A glutamate on one helix of antibiotic biosynthesis monooxygenase, paired with an aspartate a turn away, gave this nanobody's binding site an acidic face. All structures and binding effects described here came from computation, and none was measured.

Target: MIARVWRGWTEPADADEYEAFVTETVFPDAKHEIADLESFEVLRRDAGGEVEFVTIARFASWDGVEAFAGEDHETAHVPDRAEELLARYEETVAHYEVRS

Starting nanobody: QVQLQESGGGLVQPGGSLRLSCAASGFLFSQPSMYWVRQAPEKGLEWVSTIRFPDGDKYYKDSVKGRFTVSRDNAKNTLYLQMNSLKPEDAAQYYCAKATHFSLFNPEDISGLAYRGQGTQVTVSS

The predicted pose of the binder on its target:
Amino acid sequence: MIARVWRGWTEPADADEYEAFVTETVFPDAKHEIADLESFEVLRRDAGGEVEFVTIARFASWDGVEAFAGEDHETAHVPDRAEELLARYEETVAHYEVRS
Amino acid sequence: QVQLQESGGGLVQPGGSLRLSCAASGFLFSQPSMYWVRQAPEKGLEWVSTIRFPDGDKYYKDSVKGRFTVSRDNAKNTLYLQMNSLKPEDAAQYYCAKATHFSLFNPEDISGLAYRGQGTQVTVSS
């Protein structure tokens, strides 16, 4: 089990639309199309002038990670709509082996 | 490494038929959506057809709908395009393609299709 963890930040005014886009469109579409995507979580924290989001996608295999992220899986590929809503985001992505 | 190799092109008369093949390796072929695109002289790259994973839903450019059929054989890692009732405007270099990464599904969006083979030439002459 591999966890792919990524962070992005929105202005407060854009946070609800970004959250809805990611939770209702992006990850359901990815889960439909990528058999090895087992689960995903979207975490949200209000931090005054920005809203922080953490996404955690869990894959059964590196084949699933590569299907989602490509061969260069440490590069973040941000959908155009998400890029319009995000104020800033991590351009690279960390991967973790799940131990529990 | 992703590799795609098209074959089956040739010279046909209007109304003729061809079947294109795309041999794939270097990725789990059964999982991505796969695309056919084409390029005629003096024109940009044009979307032709998509077969979507996992449903197998098929999408076609309006001008080829009813004449072309896309299919995939996951056991052979091969994508096909059956082209019937060929017209002079179908003459082009044909490519199979896949995206480098997941994106929201839009069957006609070819902007992210960086993986393509060398192509196979289809010529239709009257």

Numbering runs sequentially along each chain, without an antibody scheme. At the start, the binder's Arg52 (CDR2) formed salt bridges with that pair, target Glu33 and Asp29. In CDR3, Phe102 lay against target Ala30, Ile34 and Phe68, while Leu104 covered target Phe21, Thr25 and Val26.

When the binder took on Ser33Arg + Arg52Thr + Phe102Ile + Leu104Glu, predicted binding was impaired. No reliable complex emerged, but the design gave up the salt-bridging arginine and an aromatic ring, and put a charge where leucine had met a largely nonpolar patch.

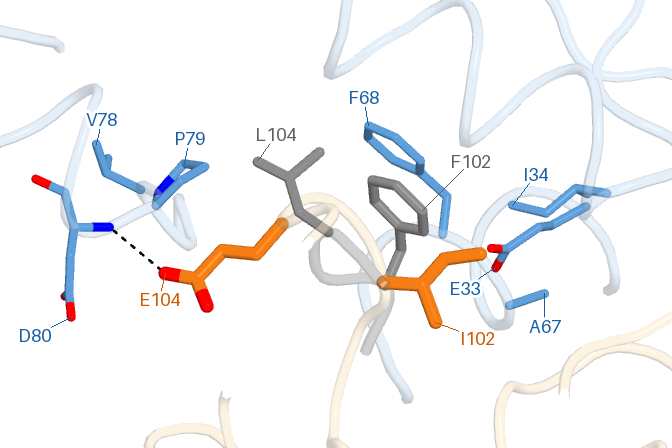
Phe102Ile + Leu104Glu, with old side chains gray, new ones orange, and target residues including Glu33, Ile34 and Phe68 blue. In every panel, a dashed line is a polar contact in that particular model; the description keeps to bonds found in a majority of the models.

Phe53Gly + Pro54Val + Phe102Tyr left the nanobody a stronger predicted binder, making this design the current lead. Tyr102 still rested on target Phe68 and added hydrogen bonds to target Asp29 and the backbone of Val26 and Ala30. Val54, which has the backbone NH that proline lacks, made a main-chain hydrogen bond with target His32. Either gain may have offset the loss of Phe53's packing on target Glu33.

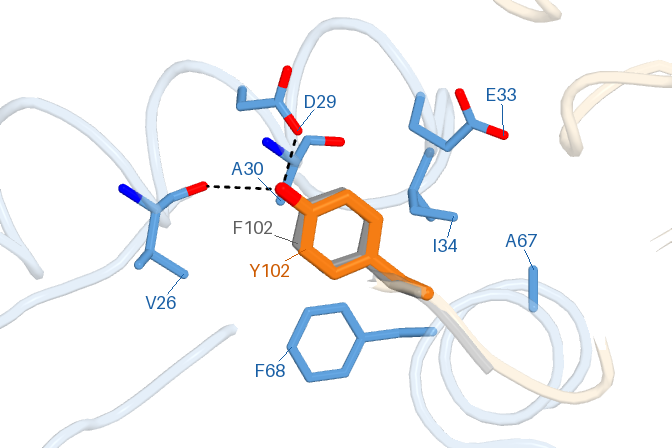
Phe102Tyr among target Val26, Asp29, Ala30 and Phe68.

With Val54Tyr + His101Thr + Tyr102Thr in place, modelled binding was far weaker than for the current lead. The binder's placement was uncertain. Small threonines probably could not replace the two CDR3 rings that had met target Phe68, Ala69 and His77.

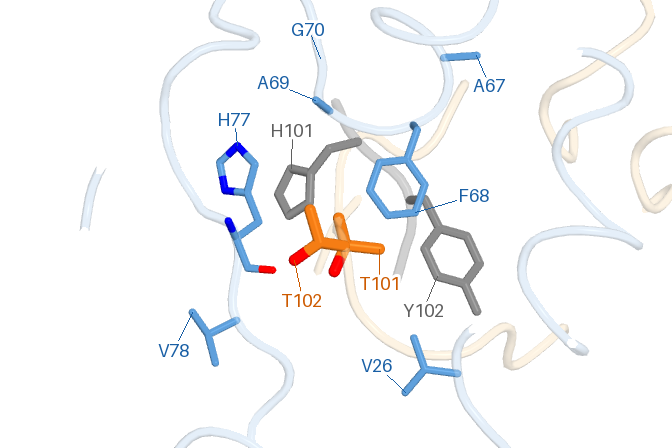
His101Thr + Tyr102Thr laid onto the earlier pose, near target Phe68, Ala69 and His77.

Once the binder carried Ser33Phe + Val54Thr + Tyr102Arg, its expected engagement fell sharply, with no dependable pose. Phenylalanine in CDR1 could not copy serine's side-chain hydrogen bond to target Glu33, and flexible arginine was perhaps a poor stand-in for the tyrosine ring.

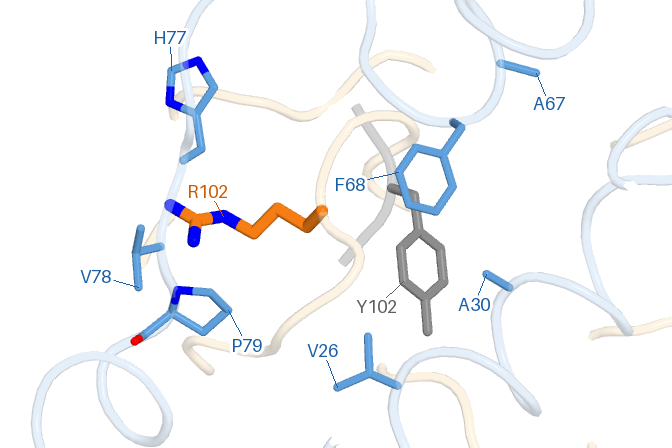
Tyr102Arg near target Val26, Ala30 and Phe68.

Val54Lys + His101Tyr + Leu104Ile + Tyr115Phe made for a much weaker predicted binder. Phe115 lacked the hydroxyl suited to bonding with target Glu71, but with four substitutions and no trustworthy structure, the cause remained open.

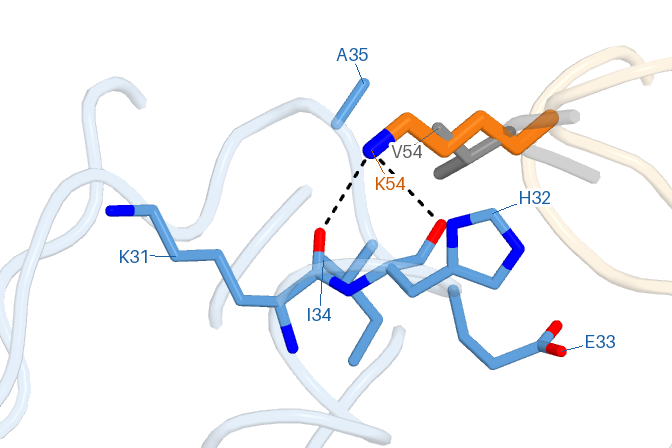
Val54Lys beside target Lys31, His32 and Glu33.

With Gln31Ser alone, computed binding was stronger, and the design became the current lead. This CDR1 position traded contacts with target Asp36 and Ala67 for packing against target Ile34 and a hydrogen bond to the Ala35 backbone. The shorter polar side chain apparently fitted that loop better.

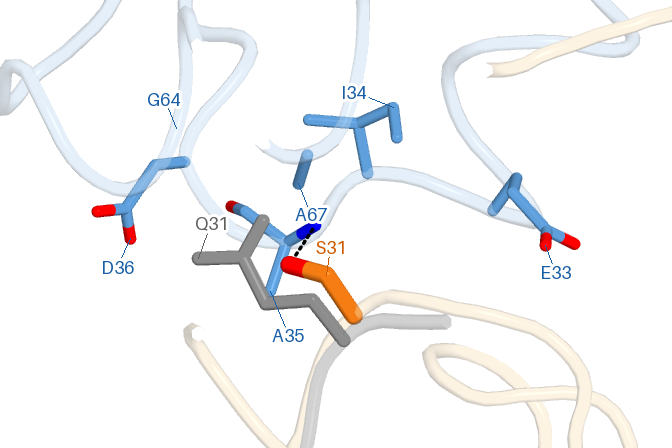
Gln31Ser beside target Ile34, Ala35 and Asp36.

When the binder took on Ser31Asp + Pro32Ala + Thr100Ala + Phe105Leu, predicted binding suffered badly. The complex was unresolved, though an aspartate at position 31 may have been repelled by nearby target Asp36.

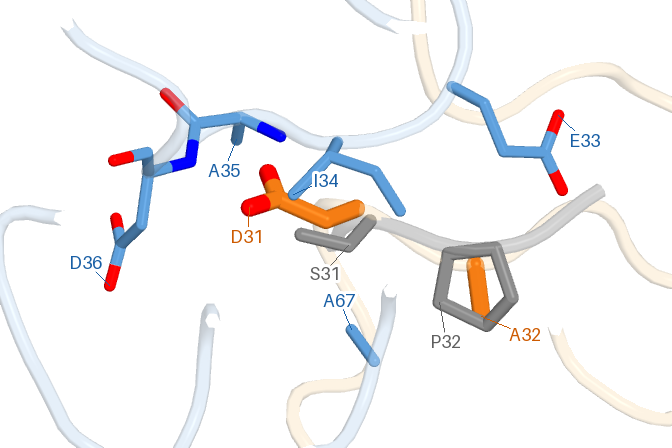
Ser31Asp + Pro32Ala laid onto the earlier pose, near target Ile34, Ala35 and Asp36.

Ser31Asp + Val54Asp + His101Leu left a far weaker binder in the prediction, again without a settled pose. Two added carboxylates plausibly suited this acidic surface poorly, and histidine's fit against target Ala69 and His77 may also have been missed.

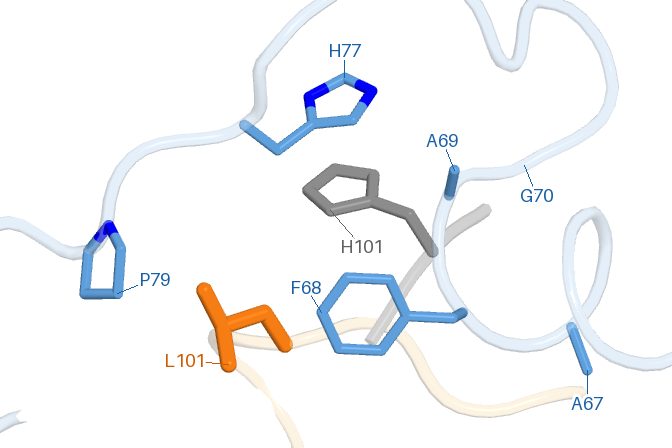
His101Leu laid onto the earlier pose, near target Ala69 and His77.

With Val54Asn + Asp57Glu + Pro107Tyr in place, expected binding about matched that of the current lead, which was kept. Asn54 preserved valine's packing and added hydrogen bonds to the backbone of target Lys31 and Glu33, for no net benefit. Binder positions 57 and 107 stayed off the interface.

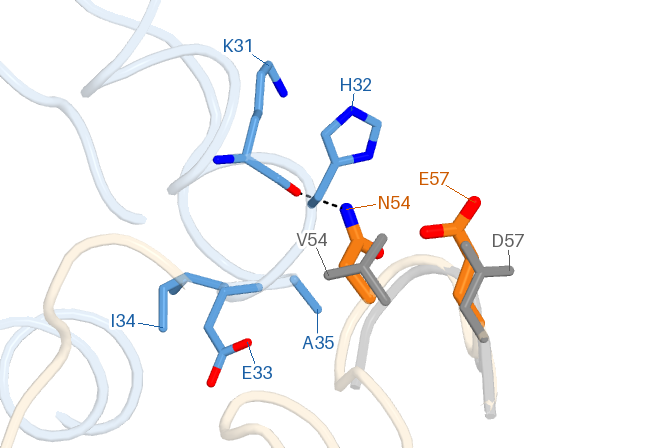
Val54Asn + Asp57Glu with target Lys31 through Ala35.

Once the binder carried Pro32Tyr + Val54Asn + Phe105Gly + Glu108Asp, its modelled engagement improved, and all four were carried forward. Where proline had only grazed target Glu33, Tyr32 hydrogen-bonded to the backbone of target Glu66 and Ala67. Gly53 also gained a backbone bond to target Glu33. These gains may have outweighed lost hydrogen bonds, including those from Phe105 to target Asp29 and Ser31 to target Ala35.

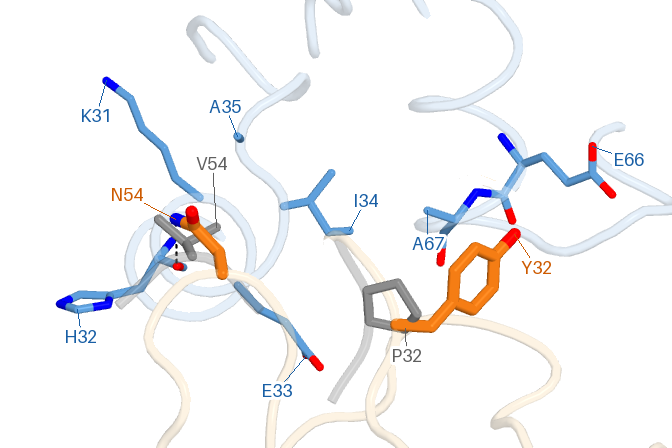
Pro32Tyr + Val54Asn with target His32, Glu33, Glu66 and Ala67.

Ser30Thr + Arg52Tyr + Tyr102Val made the nanobody a weaker predicted binder. Tyr52 hydrogen-bonded to target Asp29 but, being neutral, formed neither salt bridge. Val102 kept much of the nonpolar packing yet lost tyrosine's bond to that aspartate. Both changes probably loosened the grip on the acidic helix.

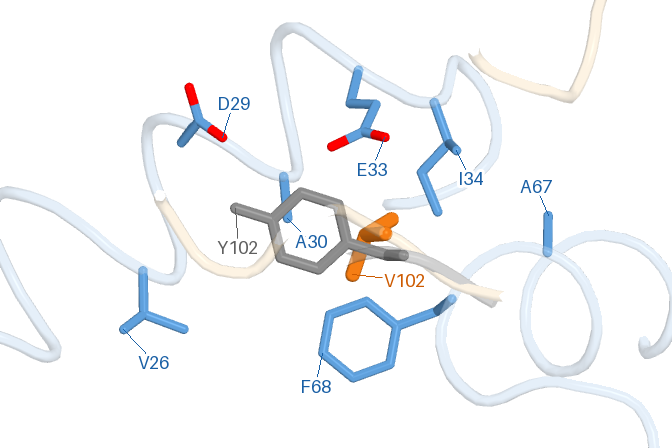
Tyr102Val among target Asp29, Ala30, Ile34 and Phe68.

With Ser33Ala + Thr100Lys + His101Arg in place, computed binding was stronger, and this became the current lead. Arg101 kept histidine's contacts, reached target Gly70 and hydrogen-bonded to target His77, while Lys100 merely brushed the surface. Those contacts and the added positive charge may have compensated for losing Ser33's side-chain bond to target Glu33 and Tyr102's backbone bond with target Phe68.

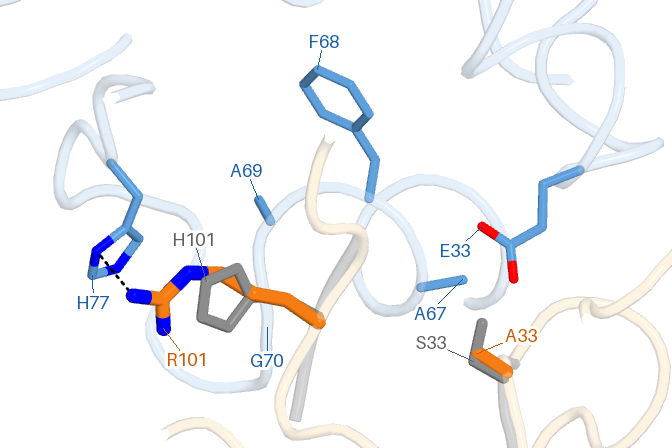
Ser33Ala + His101Arg with target Glu33, Ala69, Gly70 and His77.

When the binder took on Ser31Arg + Tyr32Trp + Arg101Ser + Leu104Val, predicted binding dropped steeply, and its position became unclear. Tryptophan lacked tyrosine's hydroxyl, and the shorter CDR3 side chains might have fallen short of target His77 and Phe21.

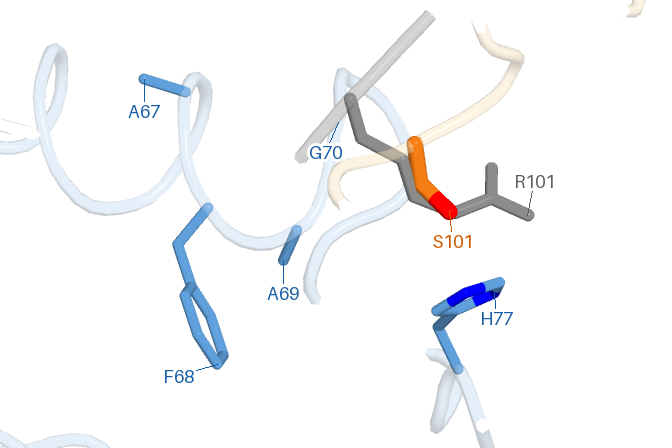
Arg101Ser near target Ala69, Gly70 and His77.

Asp57Glu + Lys58Thr + Pro107Tyr left a weaker binder in the model. The two CDR2 positions made no lasting contact before or after, and Tyr107 only skimmed target Asp29 and Glu33. The cost may have been indirect, since target Glu33 lost its salt bridge with Arg52 and its hydrogen bond with Gly53.

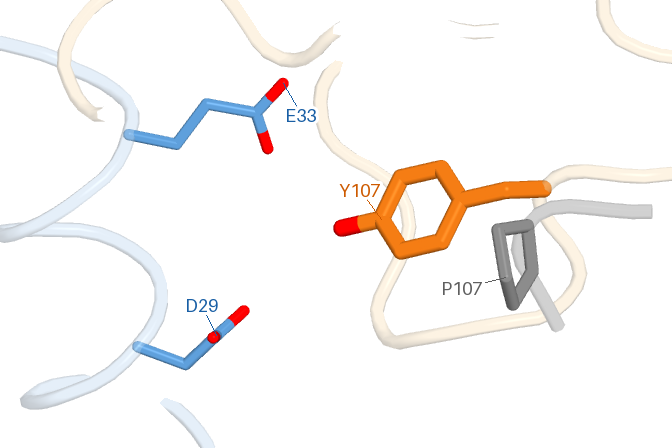
Pro107Tyr near target Asp29 and Glu33.

With Phe29Ile alone, expected binding was far weaker than for the current lead. Neither side chain engaged the target, yet neighboring Leu28, Ser31 and Tyr32 lost interactions with target Asp63, Ile34 and Ala67, respectively. The binder's phenylalanine likely held CDR1 in shape.

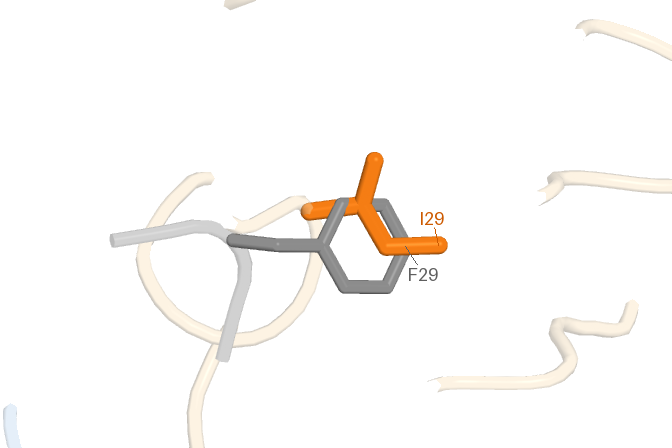
Phe29Ile, with no target residue close enough to draw.

Once the binder carried Met34Leu + Asp55Glu + Pro107Tyr, its predicted engagement was enhanced, and the substitutions were kept. None of the new residues held a steady contact, and Glu55 gave up aspartate's packing and backbone bond with target His32. The contacts did not explain this gain.

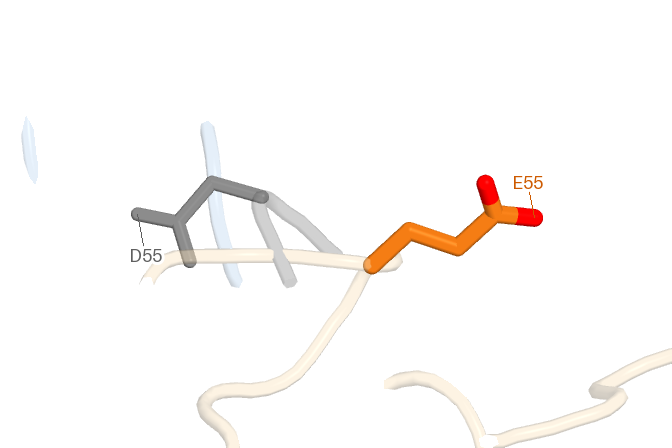
Asp55Glu, with the old binder laid onto the new pose and no target residue close enough to draw.

That design was the best overall, with a confidently modelled interface and far better predicted binding than the start.

Final nanobody: QVQLQESGGGLVQPGGSLRLSCAASGFLFSSYALYWVRQAPEKGLEWVSTIRGNEGDKYYKDSVKGRFTVSRDNAKNTLYLQMNSLKPEDAAQYYCAKAKRYSLGNYDDISGLAYRGQGTQVTVSS

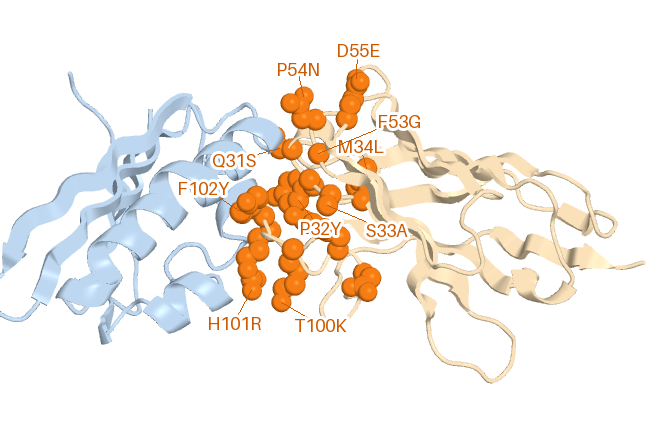
The final complex, with the target pale blue, the binder pale orange and side chains that differ from the start as orange spheres.

The predictions favored a binder that met the target's Asp29 and Glu33 with arginine at 52, and placed tyrosine at 102 to combine aromatic packing with a hydrogen bond to the aspartate. Around these, they favored leucine at 104 against target Phe21, arginine at 101 reaching target His77, and tyrosines at 32 and 115 bonding to the target's Ala67 backbone and Glu71. Valine or asparagine served at 54.

Only two preferences were isolated by single substitutions, both in CDR1: small, polar serine at 31 and a supporting phenylalanine at 29. The combined substitutions argued, less directly, against acidic residues at 31, 54 or 104, against removing the charge at 52, and against a non-aromatic side chain at 102.